# Designing an antibody Fv against a bacterial DUF2914 domain-containing protein

Target, a bacterial DUF2914 domain-containing protein: MRVEEIGEAVEVIALFHSGRLSPLKFRWRENVYRVMRIQGGWTTDEGLTRYHHFAVVAEGPDVYELSYNERGHDWRIEKVSLVG

Starting Fv, numbered sequentially along each chain: VH: EVQLQQSGPELVQPGASVKISCKTSGYDFGVFFMHWVKQSHGKSLEWIGGINTKRGNASYKQSFKDKATLTVDKSSSTAYMELNSLTSEDSAVYYCATLPLEYWGQGTLVTVSA VL: DILLTQSPAILSVSPGERVSFSCRASQSVDLFLHWFQQRINGSPRLLIEYFLILASGIPSRFSGSGSGTDFTLTINSVESEDIADYYCQQSGSLPLTFGSGTKLEIK

Computed backbone of the complex, before any changes:
Amino acid sequence: MRVEEIGEAVEVIALFHSGRLSPLKFRWRENVYRVMRIQGGWTTDEGLTRYHHFAVVAEGPDVYELSYNERGHDWRIEKVSLVG
Amino acid sequence: EVQLQQSGPELVQPGASVKISCKTSGYDFGVFFMHWVKQSHGKSLEWIGGINTKRGNASYKQSFKDKATLTVDKSSSTAYMELNSLTSEDSAVYYCATLPLEYWGQGTLVTVSA
Amino acid sequence: DILLTQSPAILSVSPGERVSFSCRASQSVDLFLHWFQQRINGSPRLLIEYFLILASGIPSRFSGSGSGTDFTLTINSVESEDIADYYCQQSGSLPLTFGSGTKLEIK
Repeated sequence: MRVEEIGEAVEVIALFHSGRLSPLKFRWRENVYRVMRIQGGWTTDEGLTRYHHFAVVAEGPDVYELSYNERGHDWRIEKVSLVG
Repeated sequence: EVQLQQSGPELVQPGASVKISCKTSGYDFGVFFMHWVKQSHGKSLEWIGGINTKRGNASYKQSFKDKATLTVDKSSSTAYMELNSLTSEDSAVYYCATLPLEYWGQGTLVTVSA
Repeated sequence: DILLTQSPAILSVSPGERVSFSCRASQSVDLFLHWFQQRINGSPRLLIEYFLILASGIPSRFSGSGSGTDFTLTINSVESEDIADYYCQQSGSLPLTFGSGTKLEIK
């Protein structure tokens, strides 16, 4: 498994439901990814800005780390873990 | 708009193979997996497998690993499923679907005669 | 494999009635549960994705609810065009699996 650091802006369709944020679809480098499973979530803080991170799996085996900026309401793809 | 057009019905003898095509239009073929689904008469839907249309690698439900082979032809935006060593249990309607299961082909009836 | 159990097998209702379809998963599928309609001689049609999001072009009389293992599809006021089989499908784990279906009949 290889991890690539990315750090690029992405477009995301997300669900806010019952106090939970869930990314459902994201567009990265002209490819559309439909989330099939959320493997984990965590938060980080940079100064007063909180980021929500999600490790997601789409149709393939790779794991994508997405981050949501609570202040700016923007999304980034931070890492891709390439499986096999 | 988005269309998935499958090849026509097949009437085949036991032990034969069939290859079903799914020609696509109205979207970028290489962006989404193509999935294949079996529906036996009067029964539910059963996922066979999915193929990465950009790279050509496929994953299969365990029960179909030795039955089905998924391939793509990127130049014609067409996906294929080959079923081998046919038996009466393989008689069904077979669908292709994408995005990932938002758009469906019209189905291909395969009938395996006794 | 995740088993999806739909109940009842057949729903028989009058036009204008509210009807609900049940789908239970053998283990949590999180929010990754979807609903399909299949009319006689038709291909499956996506109705609801991610248990509650109405697919494009689907009438607002359809809605979805639930979480984790228990999911419901509801038709608020049944119309004759809703005569079909209804399937739930999970994408939270491979292999993808479908429920056994519920047939909707109109009296």

All structures and binding outcomes here are computed predictions, not measurements.

## The VL loops and VH CDR-H1 to CDR-H3

A note on the first variant, VH K54L with VL L31W, E49Y and S91Y: it greatly weakens predicted affinity. Originally, VL L31 rests on target L24 and framework residue VL E49 pairs with target K25, while VL S91 grazes target M36 and VH K54 has no stable partner. The variant yields no reliable pose, so crowding by three new aromatics and loss of the salt bridge are only possible causes.

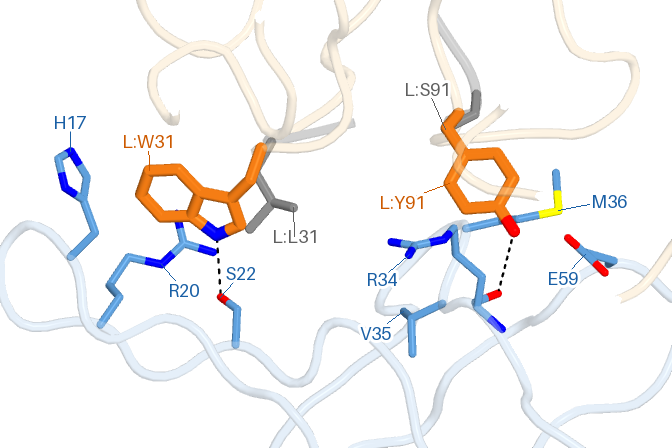
VL L31W and S91Y near target H17, R20, S22 and M36, with old side chains gray, new ones orange and target residues blue. Each close-up shows one of several predicted models, with close polar atoms joined by dashes; the text goes by what most predictions agree on, which may be fewer bonds.

The model's output for VH H35N and E102Q is essentially unaltered binding. VH position 35 loses a marginal contact with target E59. In CDR-H3, neutral glutamine gives up the salt bridge to target R34, which suggests that this charge pair is dispensable. The starting Fv remains the best design so far.

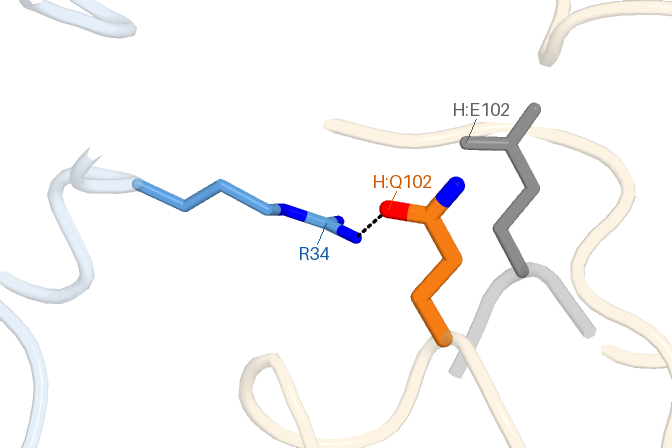
VH E102Q beside target R34.

Following VH F32H and P100A, predicted binding is enhanced. In CDR-H1, phenylalanine lies against target V32, whereas histidine hydrogen-bonds to target E59. In CDR-H3, alanine adds backbone hydrogen bonds to target R34 and E59 and touches M36, and neighboring VH L99 also bonds to target E59. Proline has no backbone NH, so replacing it plausibly helps this network form, though the two mutations share the credit. Both carry forward.

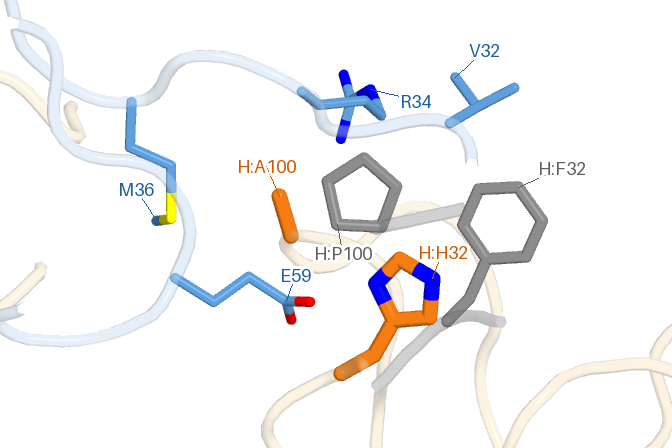
VH P100A and F32H with target V32, R34, M36 and E59.

VL F32I with S91D likely disfavors complex formation. The CDR-L1 phenylalanine spans target V35, M36, R37 and I38, but isoleucine reaches only M36. In CDR-L3, aspartate loses serine's hydrogen bond to the target M36 backbone, perhaps because a carboxylate cannot donate one. The bond from VH L99 to target E59 also disappears.

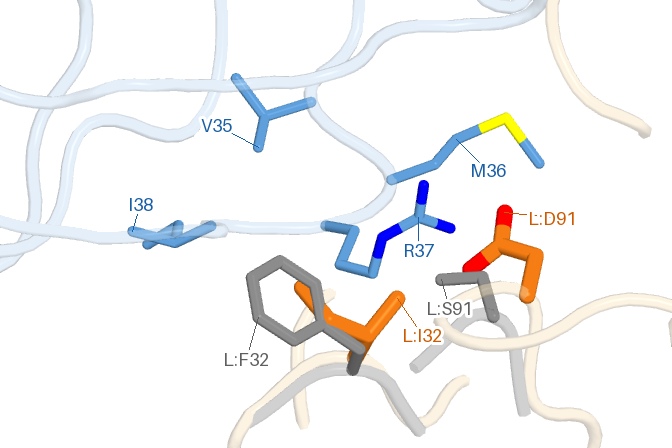
VL F32I and S91D against target V35, M36, R37 and I38.

VH R55Y and E102L, combined with VL L31I and F51I, weaken predicted affinity. The salt bridges from VH R55 to target D62 and from VH E102 to target R34 both go, and the tyrosine only skims target R2, L82 and V83. VL position 31 shifts from target L24 to L15, while VL I51 keeps the contact with target H17. Two VH backbone bonds to target E59 vanish too, leaving no single culprit.

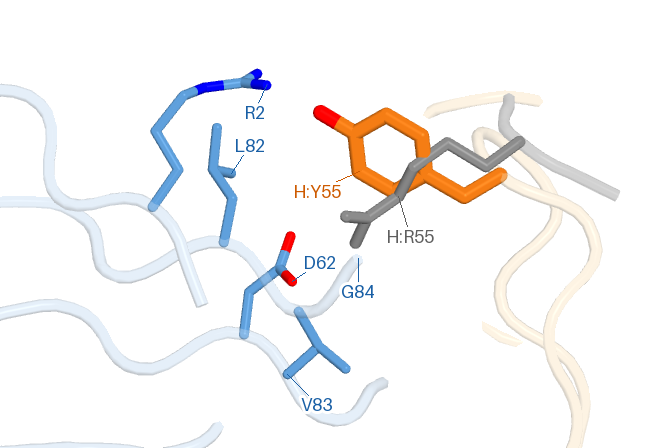
VH R55Y near target R2, D62, L82 and V83.

For VH V31S and H32K, the model returns roughly unchanged binding. Serine trades valine's packing on target N31 and Y33 for a hydrogen bond to N31. Lysine, despite its charge, does not pair with target E59, and the histidine's bond and two backbone bonds to that residue are lost. The contacts don't explain why this costs so little. Neither mutation is kept.

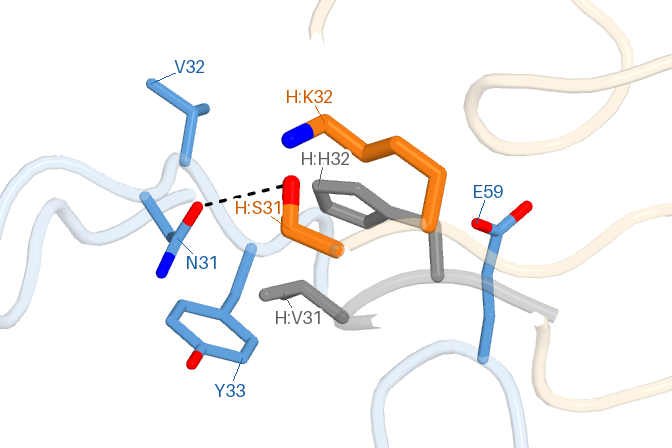
VH V31S and H32K near target N31, V32, Y33 and E59.

## The target's V35–I38 strand and E59–D62 loop

With VH L101W and VL F32Y, computed binding is reduced. The CDR-H3 tryptophan, like the leucine before it, hardly meets the target. Tyrosine adds a hydrogen bond to the target I38 backbone but loses V35, and VH L99 loses its backbone bond to target R34. Either larger side chain could be nudging the Fv out of position.

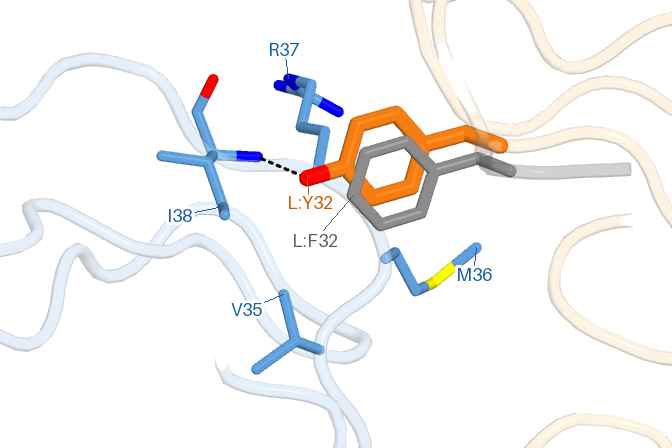
VL F32Y along target V35, M36, R37 and I38.

VH D28Y with VL F32I likely works against complex formation. VH position 28 only brushes target N31 with either side chain. Isoleucine again shrinks a four-residue contact to target M36 alone, and VH H32 and L99 lose their bonds to target E59. Two similar results with different partners point toward VL F32I, without isolating it.

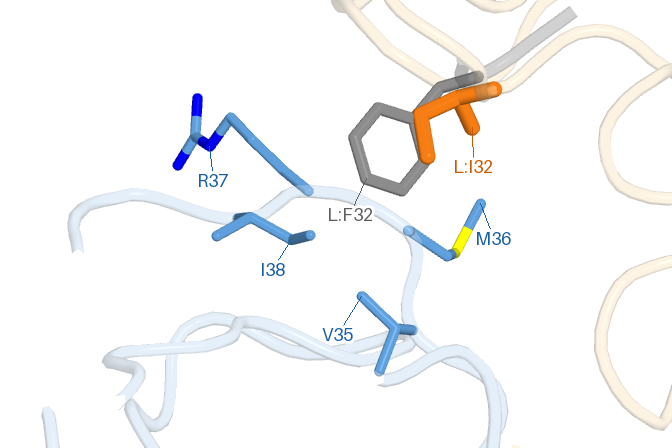
VL F32I facing target V35, M36, R37 and I38.

VH F33A, N52S and R55Y, together with VL G92N, improve predicted affinity. Alanine keeps contact with target E59 but releases G60 and P61. In CDR-H2, VH Y55 now lies on target P61, D62 and V83 and hydrogen-bonds to D62, while VH K54 takes over the salt bridge to D62. VH S52 and VL N92 make only glancing contacts.

The same tyrosine found little to hold earlier, so the smaller residues at VH 33 and 52 may let its loop settle closer. All four mutations enter the best design so far.

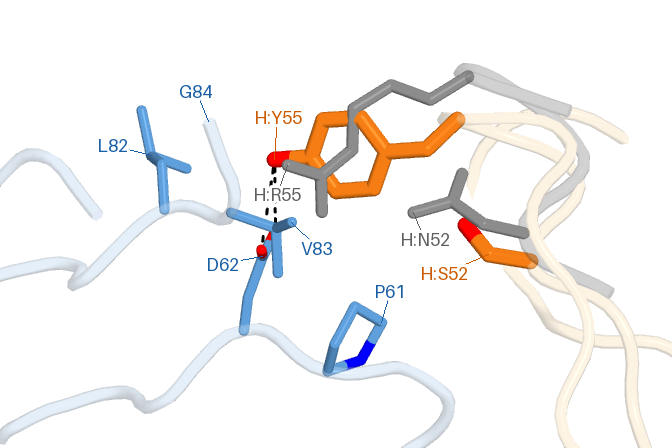
VH R55Y and N52S near target P61, D62 and V83.

The prediction for VH V31L and VL F32L is severely impaired binding. VH L31 keeps target N31 but loses Y33, and VL L32 holds target M36 and R37 but loses V35 and I38. VH L99 and A100 also lose their backbone bonds to target R34. Leucine is hydrophobic, but it apparently cannot cover the strand as the flat ring does.

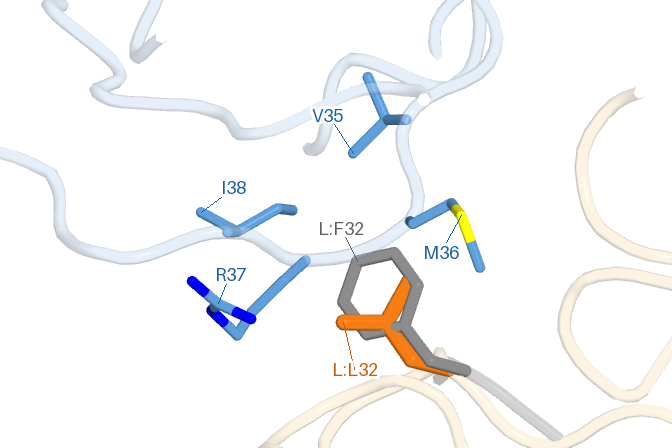
VL F32L beside target V35, M36, R37 and I38.

## CDR-H3 and CDR-L3 around target R34 and M36

After VH L99A and VL S91H, modelled binding is about the same. Histidine preserves both the packing on target M36 and the hydrogen bond to its backbone, so a larger donor seems to fit. VH A99 still bonds to target R34 through its backbone, but no longer to E59, and VH A100 loses its bond to target R34. The pair is not carried forward.

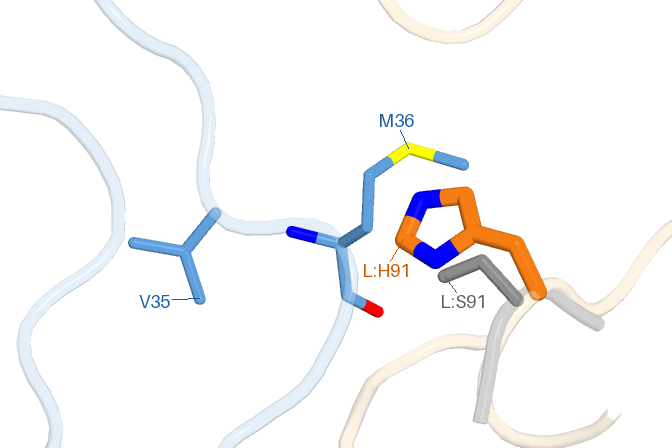
VL S91H next to target V35 and M36.

VH E102L with VL S91T likely favors complex formation. Leucine gives up the salt bridge to target R34 but still packs against it, plausibly along the arginine's nonpolar stem. Threonine keeps serine's contacts with target M36 and adds a methyl group. With no new partners, the contacts don't account for the gain, though a snugger fit is possible. This becomes the best design so far.

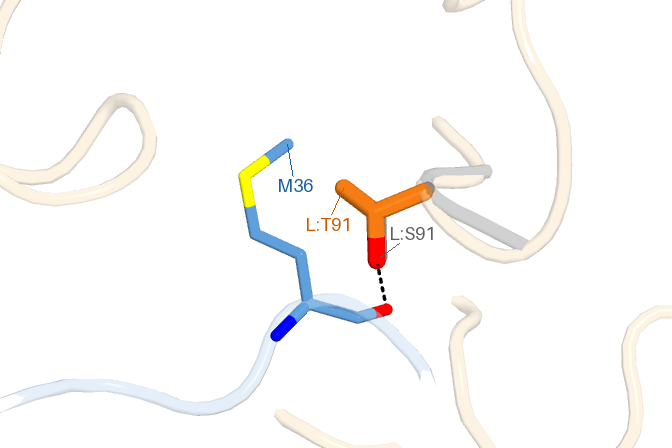
VL S91T against target M36.

## CDR-H2 and the light-chain contacts with target L24 and V35

VH Y55S with VL Y50S lowers predicted affinity. VH S55 loses all of the tyrosine's hold on target P61, D62 and V83. In CDR-L2, VL Y50 touches target L24 and V35 and hydrogen-bonds to both backbones, whereas serine merely touches L24. Its hydroxyl presumably lacks the reach. New contacts from VH H35 and N57, to target E59 and G84 respectively, do not compensate.

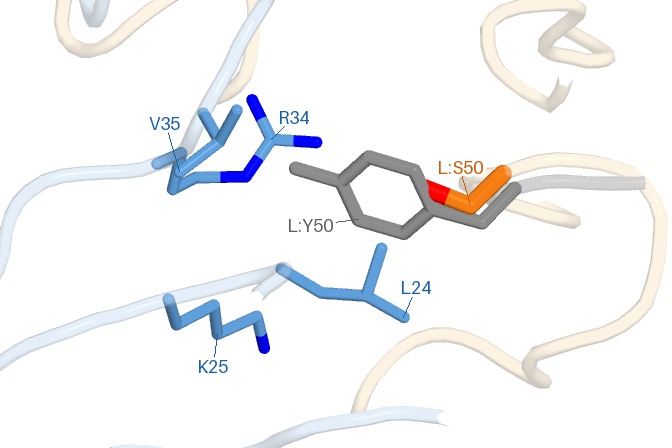
VL Y50S near target L24, K25, R34 and V35.

For VH K54N, N57W and A100E plus VL F32V, the model gives impaired binding. Asparagine drops the salt bridge to target D62. Tryptophan gains target V83 and G84, but VH Y55 loses target P61 and V83. VH E100 hydrogen-bonds to the target E59 backbone yet brings two negative charges together, and VL V32 scarcely reaches the target V35–R37 stretch. Any of these could contribute.

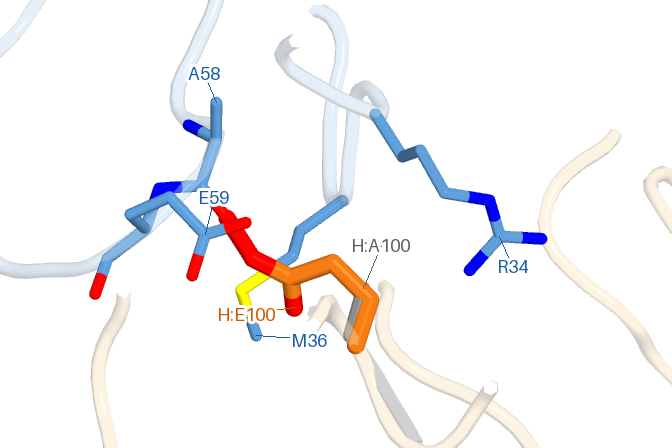
VH A100E among target R34, M36, A58 and E59.

Following VH S52M and VL Y50V, predicted binding is reduced. Methionine adds target G60 to its contact with P61, but VH K54 loses its salt bridge and VH Y55 loses target P61 and V83, suggesting that the bulk displaces CDR-H2. Valine, like serine before it, retains only target L24 and forms neither of the tyrosine's hydrogen bonds.

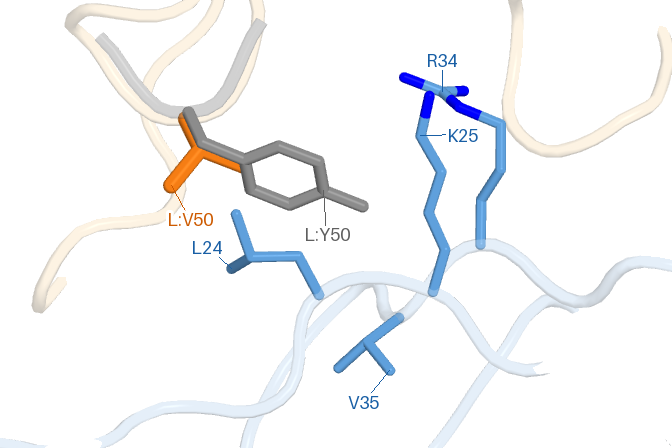
VL Y50V near target L24, K25, R34 and V35.

## What this target wants from a binder

The best design overall carries VH F32H, F33A, N52S, R55Y, P100A and E102L with VL S91T and G92N. It has a confidently modelled interface and is predicted to bind far better than the starting Fv.

Final sequence: VH: EVQLQQSGPELVQPGASVKISCKTSGYDFGVHAMHWVKQSHGKSLEWIGGISTKYGNASYKQSFKDKATLTVDKSSSTAYMELNSLTSEDSAVYYCATLALLYWGQGTLVTVSA VL: DILLTQSPAILSVSPGERVSFSCRASQSVDLFLHWFQQRINGSPRLLIEYFLILASGIPSRFSGSGSGTDFTLTINSVESEDIADYYCQQTNSLPLTFGSGTKLEIK

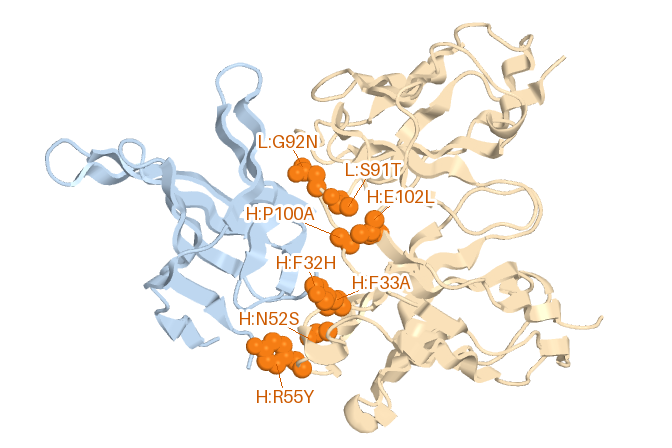
The final complex, with the target pale blue, the Fv pale orange and side chains that differ from the start as orange spheres.

On VL, the predictions favor F32 across target V35–I38 and Y50 bonding to the target L24 and V35 backbones. Every variant replacing either fares worse, although each also carries other mutations. VL position 91 suits a hydrogen-bond donor toward target M36, such as threonine. VL D30 and E49 supply acids for target R20, K25 and R34, while VL L31, F51 and L52 cover target L24, H17 and L15.

On VH, they favor alanine at 100, within a CDR-H3 whose backbone bonds to target R34 and E59. They also favor small residues at 33 and 52, with K54 and Y55 engaging target D62 and its surroundings. Histidine at VH 32 offers target E59 a hydrogen bond, though it appears replaceable, and VH 102 needs no charge.

The predictions argue against aliphatic substitutes for VL F32, short side chains at VL 50, acids at VL 91 or VH 100, bulk at VH 52, and adding several large aromatics to VL at once.